# Reading the interface of a minibinder for an acyl-CoA thioester hydrolase

The target, an acyl-CoA thioester hydrolase from Actinomycetes: MDGETAYVPAGFSQELVVQWSDTDAAGHHHHTAIARFAEATEAAWMRALALPDYFGRAPRVRYEVDYLDRLFFGQSVRVTLRITHVGTSSLHFAFEVWALDDQGDPTVRAAAGKYVTVHASDATSSASPWPPLWRERLTAAADAPR

The starting minibinder, 84 residues long: VNLAVMRNDPRARVEASVEETDDGYLVTVRLRGRRPARVVIPLFSDDPPSLGRHVVDVEPDETVTLRFVRDGDRLRAEVVERRR

Backbone model:
């Protein structure tokens, strides 16, 4: 017995650079920068899944972040975003932001967090089920047991 | 076709590309760094609609080539080359 089959988390990653608008007067990242990184990575991922209409149809309804280390203007980061659960009308995400050195290797975890989006078919609607094609693609991209 | 390569290690650096073939797609994945990683490859085509998903273990600095072939509404994958 023994070799327990590990659950296989799978995340989409991109690299971003800390912009001047991401920083406060002291040159350290503003807490809203982490949200920008997560949203930019979500956008890139949904585009890669050919789900461009996702934007405007998936408001964020919960957001939690641990701010673990500072980032500075001009610093490169790698953002990794995972879909941890695909609900009938919701998506659950976990993410990490890693600072990179000048070789592109991760050095320190600057932030980690999780958030939830819900499918809204229009601006005033309550949550509605994901369209079947969307659910198929989101499930294929999500964490899953083997 | 849409390629959204994922990895089990958030720190892994993965480079990937896709090329269309007569009966499907050829996906190339290269892992950079010093740690092996498990790479997850969902692949979608809209014309005709088809879905593939393959999981492959990749060694540091290894390049893996996968062939996805259409089989009805699925894309079946196999590793056709590995090199370093």
């Amino acid at each position: 017995m023994d070799g327990e089959t590990a659950y296989v988390p799978a995340g989409f990653s991109q690299e971003l650079v800390v912009q001047w608008s991401d920083t406060d007067a002291a040159g350290h990242h503003h807490h809203t920068a982490i949200a920008r990184f997560a949203e930019a990575t979500e956008a890139a991922w949904m585009r890669a899944l050919a789900l461009p209409d996702y934007f405007g149809r998936a408001p964020r309804v919960r957001y939690e972040v641990d701010y673990l280390d500072r980032l500075f203007f001009g610093q490169s980061v790698r953002v990794t975003l995972r879909i941890t659960h695909v609900g009938t009308s919701s998506l659950h995400f976990a993410f990490e932001v890693w600072a990179l050195d000048d070789q592109g290797d991760p050095t320190v975890r600057a932030a980690a967090g999780k958030y939830v989006t819900v499918h809204a078919s229009d601006a005033t609607s309550s949550a509605s089920p994901w369209p079947p094609l969307w659910r198929e693609r989101l499930t294929a991209a999500a964490d899953a047991p083997r | 076709v849409n390629l959204a390569v994922m990895r089990n290690d958030p720190r892994a650096r993965v480079e990937a590309s896709v090329e269309e073939t007569d009966d499907g797609y050829l996906v190339t994945v290269r892992l950079r760094g010093r740690r092996p990683a498990r790479v997850v490859i969902p692949l979608f085509s809209d014309d005709p609609p088809s879905l593939g998903r393959h999981v492959v273990d990749v060694e540091p600095d290894e390049t893996v080539t996968l062939r996805f072939v259409r089989d009805g509404d699925r894309l079946r994958a196999e590793v056709v080359e590995r090199r370093r």

The site on the target combines helical residues (Trp45, Ala48, Leu49, Glu136, Arg137, Ala140, Ala141), strand residues (Gly11, Phe12, Arg78) and neighboring loops. All structures and binding outcomes here are computed, and none has been measured. Each step mutates the incumbent, meaning the best binder design so far.

## Step 1

Q: Leucine goes in place of Ala4, isoleucine in place of Phe44 and glutamine in place of Leu51. Ala4 touches target Ala48 and Leu49; Phe44 touches target Leu49, Arg137 and Ala140; Leu51 touches target Glu136. Does this tend to improve or spoil binding?

A: It tends to spoil predicted binding. No reliable pose emerges, and no single mutation can be blamed.

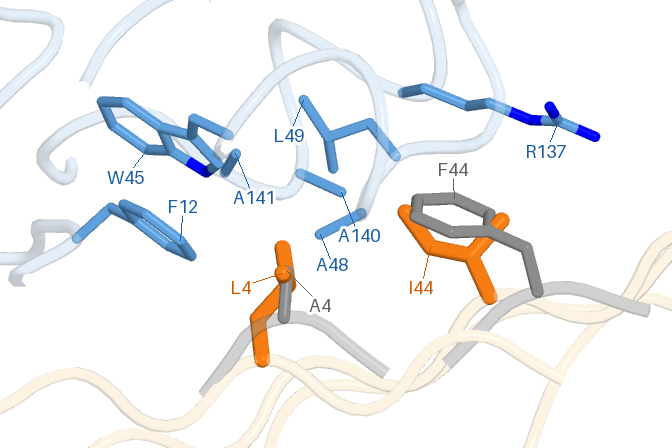
Leucine in place of Ala4 and isoleucine in place of Phe44, with old side chains gray, new ones orange and target residues, including Leu49 and Arg137, blue. These views use one predicted model apiece and draw its polar contacts as dashes; a bond that most other predictions lack is treated as absent in the text.

## Step 2

Q: Glutamine goes in place of Val5, asparagine in place of Arg7 and isoleucine in place of Pro42. Val5 grazes target Gly11 and Phe12, Arg7 hydrogen-bonds to target Gly11 and touches Ser13, and Pro42 grazes target Ala140. Does this outperform the incumbent?

A: Yes, it is predicted to outperform, and all three mutations carry forward. Ile42 rests against target Ala140 and Ala141, Asn7 keeps the backbone-to-backbone bond with target Gly11, and Gln5 grazes target Phe12. Binder Phe44 trades target Ala140 for Ala50, which binder Asn2 releases. Added hydrophobic packing may help, though no mutation is isolated.

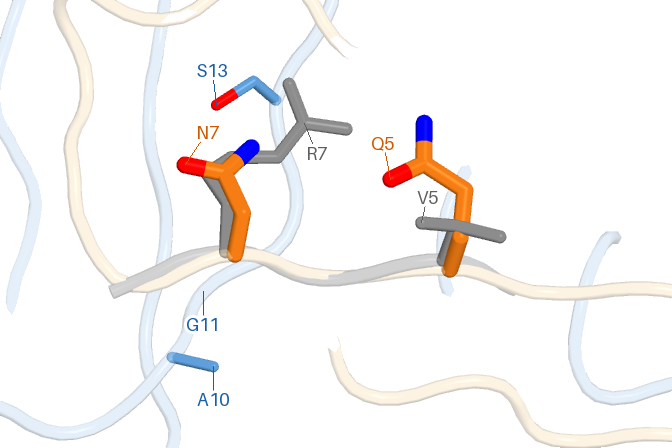
Asparagine in place of Arg7 and glutamine in place of Val5, near target Ala10, Gly11 and Ser13.

## Step 3

Q: Phe44 lies against target Leu49, Ala50 and Arg137. With tyrosine in its place, does binding match, exceed or fall short of the incumbent's?

A: Predicted binding falls far short, with no dependable pose. The added hydroxyl may lack room or a hydrogen-bond partner.

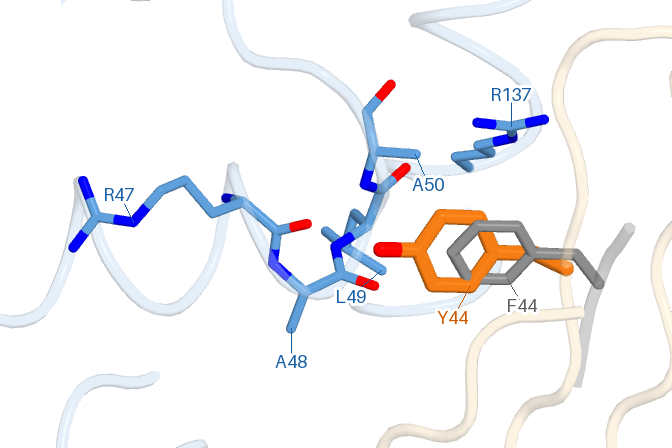
Tyrosine in place of Phe44, overlaid on the incumbent's pose near target Leu49, Ala50 and Arg137.

## Step 4

Q: Does tryptophan in place of Phe44, against the same target patch, hurt binding?

A: Yes, predicted binding suffers badly, and the binder's placement becomes uncertain. The double ring is probably too bulky here.

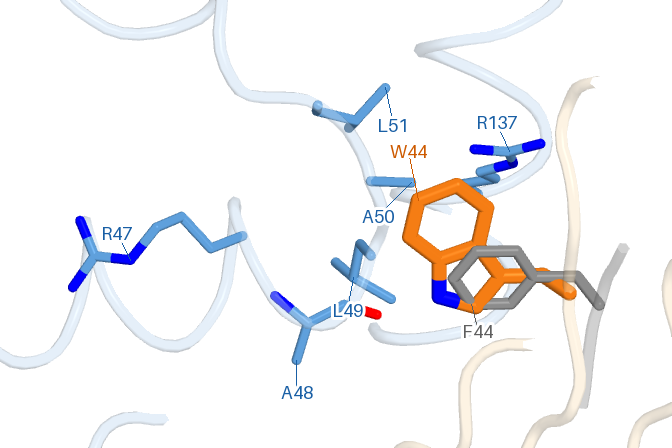
Tryptophan in place of Phe44, overlaid on the incumbent's pose near target Leu49, Ala50 and Arg137.

## Step 5

Q: Ala4, on the binder's first strand, touches target Ala48. Which way does binding move with tryptophan in its place?

A: Sharply downward in the prediction, with no reliable pose. A space that suits a methyl group probably cannot hold an indole.

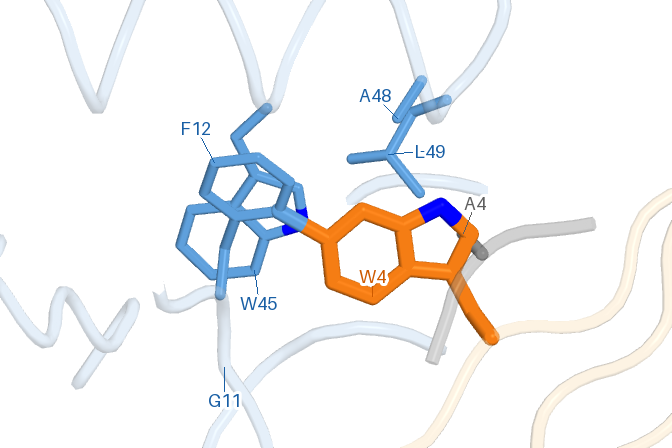
Tryptophan in place of Ala4, near target Phe12, Trp45, Ala48 and Leu49.

## Step 6

Q: Arg53, on the fifth strand, touches target Ala140, hydrogen-bonds to its backbone and forms a salt bridge with target Asp143. Does tyrosine in its place improve or spoil binding?

A: It is predicted to spoil it severely, leaving no trustworthy pose. A neutral, rigid ring probably cannot reproduce arginine's polar contacts.

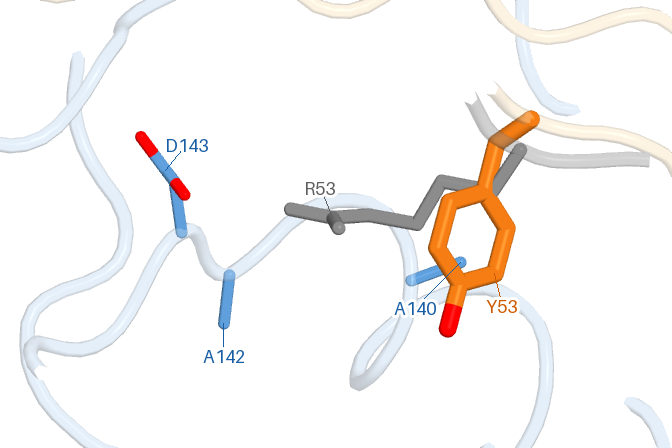
Tyrosine in place of Arg53, overlaid on the incumbent's pose near target Ala140 and Asp143.

## Step 7

Q: Ala12, in a binder loop, only brushes target Arg78. Does a variant with glutamine in its place outperform the incumbent?

A: No, it is expected to underperform. Gln12 makes no lasting target contact, and the contacts do not explain the loss.

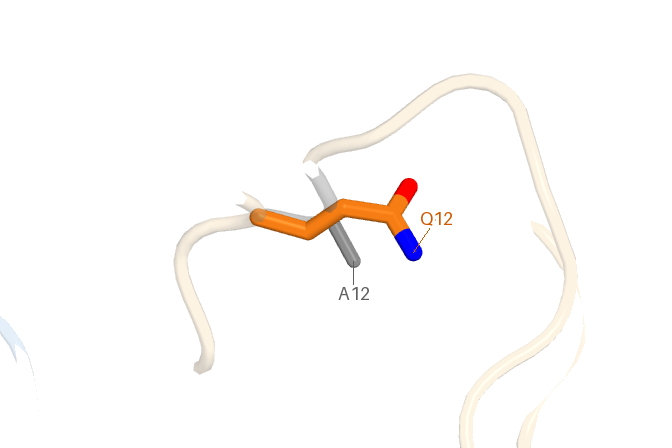
Glutamine in place of Ala12, with no target residue close enough to draw.

## Step 8

Q: Histidine goes in place of Arg53, the partner of target Ala140 and Asp143. Does binding match, exceed or fall short of the incumbent's?

A: Computed binding falls far short, and the pose is uncertain. Histidine, shorter and mostly uncharged, likely cannot reach the same partners.

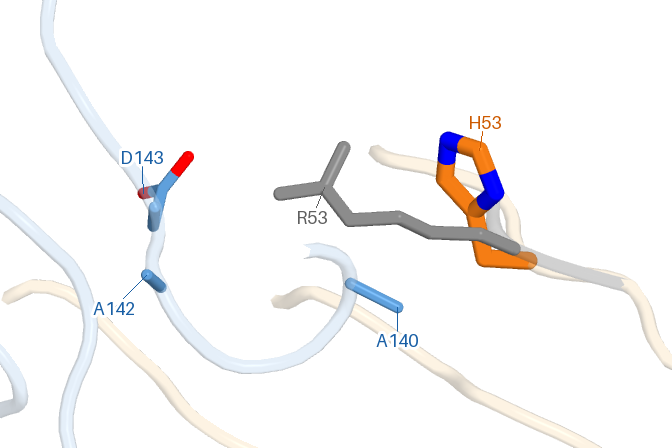
Histidine in place of Arg53, overlaid on the incumbent's pose near target Ala140 and Asp143.

## Step 9

Q: Ile42, on the fourth strand, covers target Ala140 and Ala141. Does alanine in its place hurt binding?

A: Yes, modelled binding suffers greatly, with no dependable pose. A methyl group seems too small to cover this surface, suggesting that Ile42 contributes to the gain in step 2.

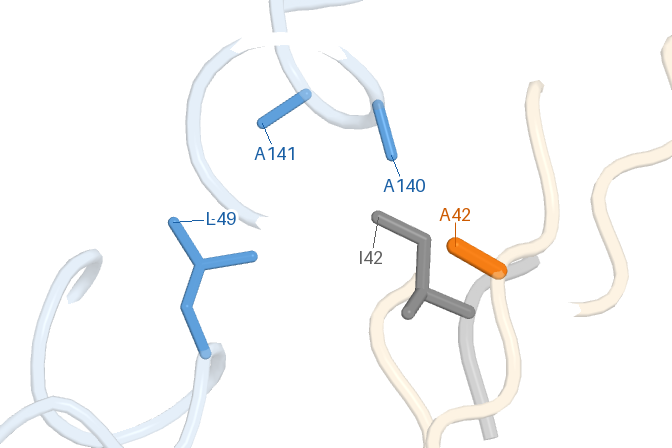
Alanine in place of Ile42, near target Leu49, Ala140 and Ala141.

## Step 10

Q: Valine goes in place of Ala12, phenylalanine in place of Ile42 and isoleucine in place of Leu51. Ala12 brushes target Arg78, Ile42 covers target Ala140 and Ala141, and Leu51 touches target Glu136. Which way does binding move?

A: Predicted binding drops steeply, and no reliable pose remains. Crowding at position 42 is plausible, but the three effects cannot be separated.

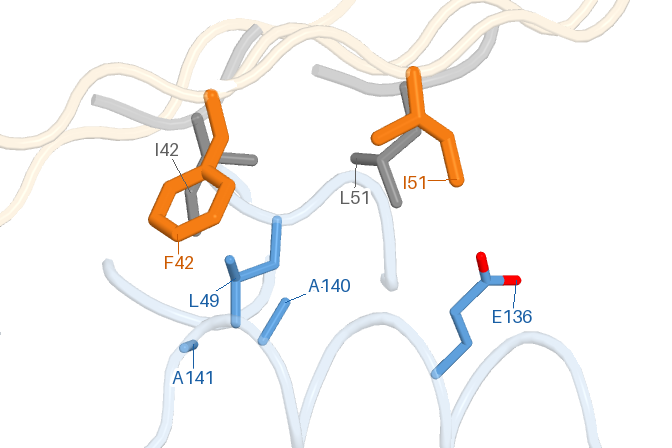
Phenylalanine in place of Ile42 and isoleucine in place of Leu51, near target Leu49, Glu136, Ala140 and Ala141.

## Step 11

Q: Arg13, on the second strand, sits near the like charge of target Arg78. Does phenylalanine in its place tend to improve or spoil binding?

A: It tends to spoil predicted binding, leaving the pose uncertain. Removing a repulsion ought to help, so this contact does not explain the result.

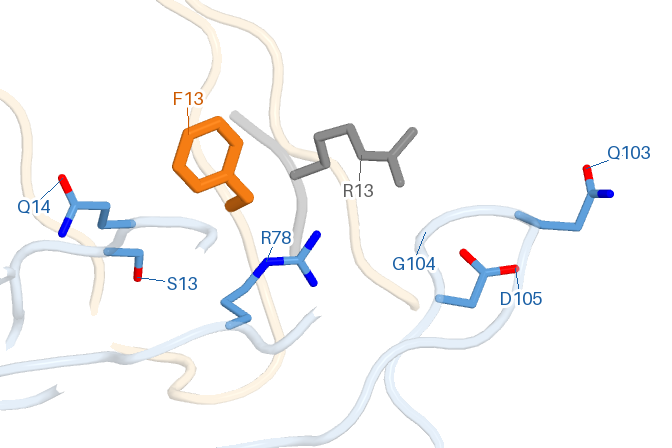
Phenylalanine in place of Arg13, near target Ser13, Gln14 and Arg78.

## Step 12

Q: Valine goes in place of Phe44, which meets target Leu49, Ala50 and Arg137. Does this outperform the incumbent?

A: Yes, by a large predicted margin, and Val44 carries forward. It keeps the same partners, while binder Ile42 gains target Leu49, and binder Asn2 touches target Ala50 and hydrogen-bonds to the backbone of target Arg47. The smaller, strand-favoring side chain probably lets its neighbors settle closer.

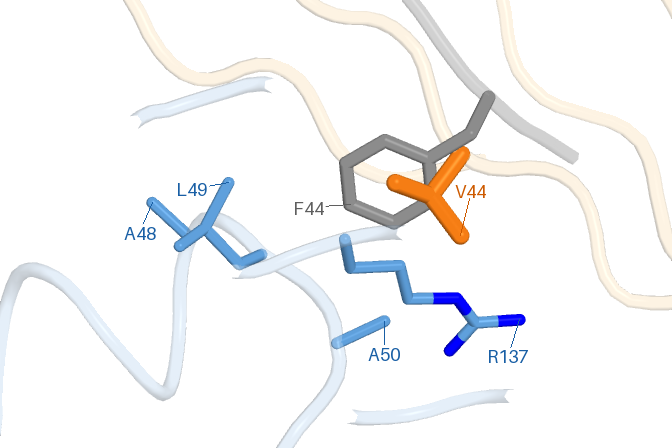
Valine in place of Phe44, near target Leu49, Ala50 and Arg137.

## Step 13

Q: Met6, on the first strand, nestles among target Ala10, Gly11, Phe12, Trp45 and Ala141. With alanine in its place, does binding match, exceed or fall short of the incumbent's?

A: Predicted binding falls far short. Ala6 reaches only target Ala10 and Gly11, and the pose shifts. Methionine's long nonpolar chain appears to act as an anchor.

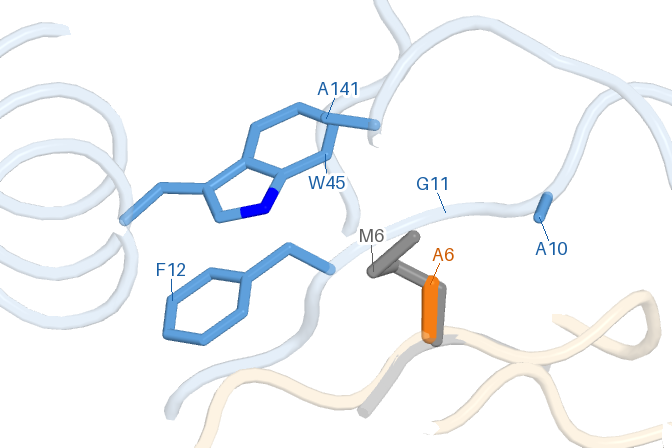
Alanine in place of Met6, near target Ala10, Gly11, Phe12, Trp45 and Ala141.

## Step 14

Q: Asp46, in a binder loop, forms a salt bridge with target Arg137. Does glutamate in its place hurt binding?

A: No, it is predicted to help, and Glu46 carries forward. The salt bridge persists, perhaps with better geometry from the extra methylene.

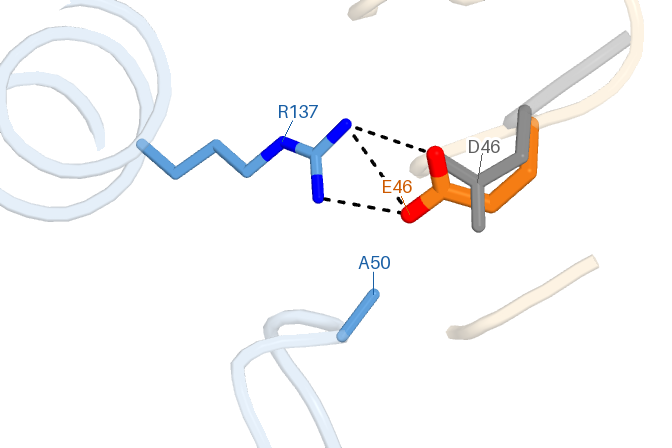
Glutamate in place of Asp46, near target Ala50 and Arg137.

## Step 15

Q: Ala4 now touches target Ala48 and Leu49. Which way does binding move with valine in its place?

A: Computed binding stays about level, so Ala4 remains. Val4 adds target Phe12, while binder Asn2 exchanges contact with target Ala50 for a hydrogen bond to the backbone of target Ala48. These changes may cancel out.

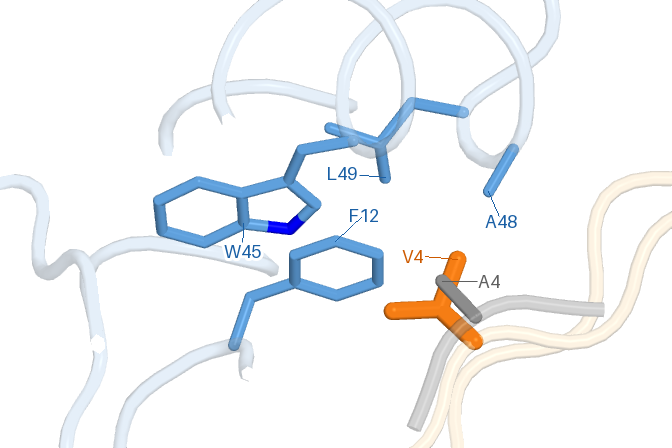
Valine in place of Ala4, near target Phe12, Ala48 and Leu49.

## Step 16

Q: His54, on the fifth strand, has no persistent target contact. Does tyrosine in its place improve or spoil binding?

A: It seems to do neither in the prediction, and His54 stays. Tyr54 also finds no steady partner, which likely explains the indifference.

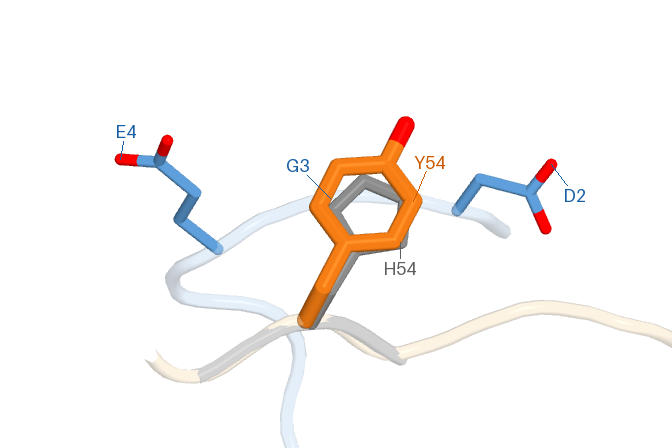
Tyrosine in place of His54, with target Asp2, Gly3 and Glu4.

## Step 17

Q: Glutamate goes in place of Arg53, which still touches target Ala140 and bonds to its backbone. Does this outperform the incumbent?

A: No, it is predicted to underperform badly, with no trustworthy pose. Glutamate cannot donate that hydrogen bond, and target Asp143 may repel it.

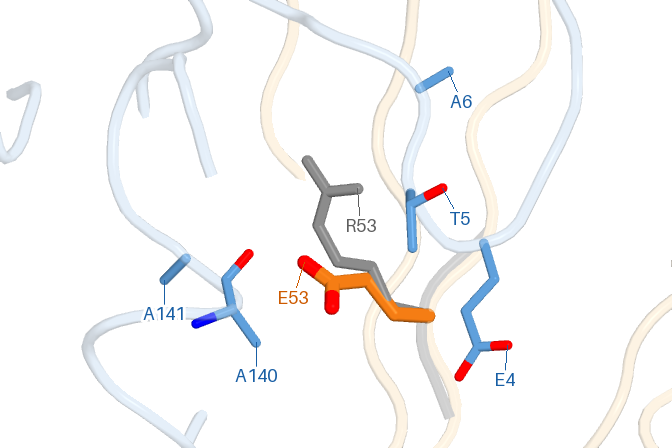
Glutamate in place of Arg53, overlaid on the incumbent's pose near target Ala140 and Ala141.

## Step 18

Q: Tyrosine goes in place of Pro10, phenylalanine in place of Arg38 and tyrosine in place of Arg53. Pro10 skims target Arg78 and Thr80, Arg38 skims target Tyr7 and Val8, and Arg53 bonds to target Ala140. Does binding match, exceed or fall short of the incumbent's?

A: Modelled binding falls far short, without a reliable pose. Step 6 suggests that Tyr53 could suffice for the loss, but the other mutations' effects are unknown.

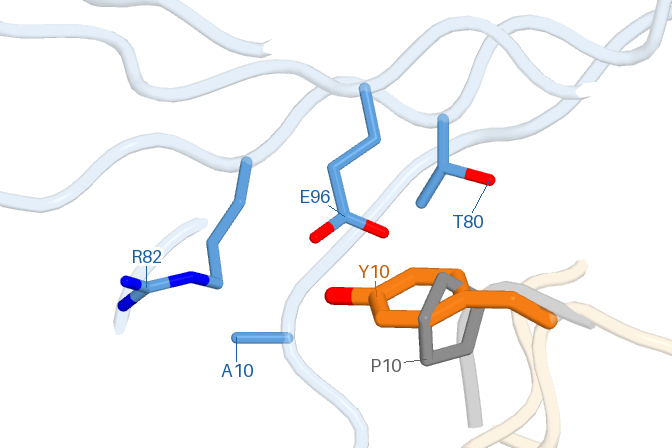
Tyrosine in place of Pro10, near target Thr80, Arg82 and Glu96.

## Step 19

Q: Ile42 now lies against target Leu49, Ala140 and Ala141. Does tryptophan in its place hurt binding?

A: Yes, predicted binding suffers heavily, and the pose is uncertain. Tryptophan probably overfills a space that alanine underfills.

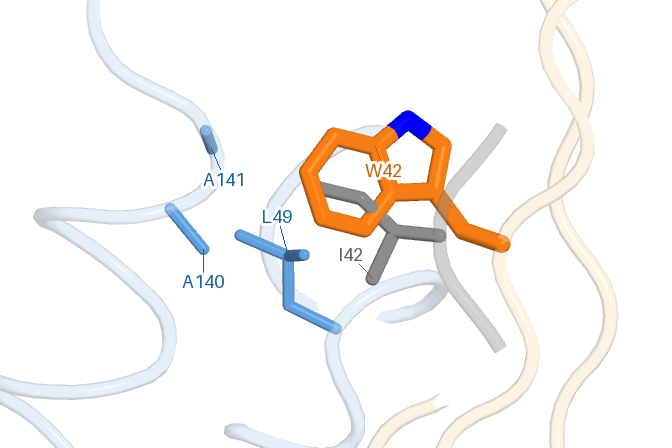
Tryptophan in place of Ile42, near target Leu49, Ala140 and Ala141.

## The best design and what the target wants

The best design comes from step 14: VNLAQMNNDPRARVEASVEETDDGYLVTVRLRGRRPARVVIILVSEDPPSLGRHVVDVEPDETVTLRFVRDGDRLRAEVVERRR

It carries Gln5, Asn7, Ile42, Val44 and Glu46, has a confidently modelled interface, and is predicted to bind far better than the start.

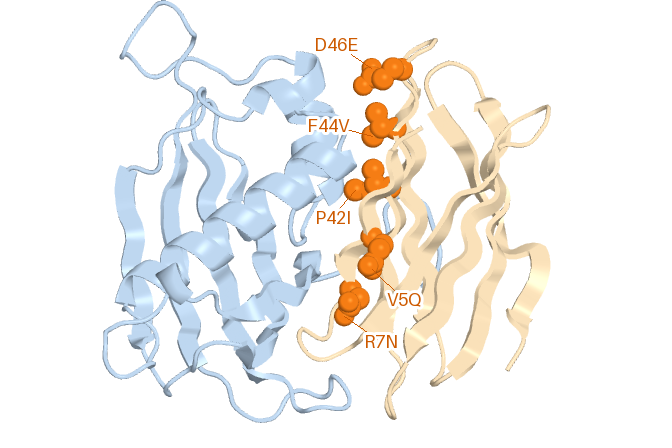
The whole final complex, target pale blue and binder pale orange, with side chains that differ from the start as orange spheres.

The predictions favor nonpolar side chains of well-matched size: a long Met6 reaching target Phe12 and Trp45, a medium Ile42 over target Leu49, Ala140 and Ala141, and a compact Val44 beside target Ala50. Binder position 4 accepts alanine or valine.

Around this core, they favor Arg53 bonding to the backbone of target Ala140, and Glu46 pairing with target Arg137. Binder residue 7 keeps a backbone bond to target Gly11, and Arg13, which forms a salt bridge with target Glu15 in the final model, appears worth keeping.

They disfavor aromatic rings at binder position 44, tryptophan at 4 or 42, alanine at 6 or 42, glutamine at 12, and tyrosine, histidine or glutamate in place of Arg53.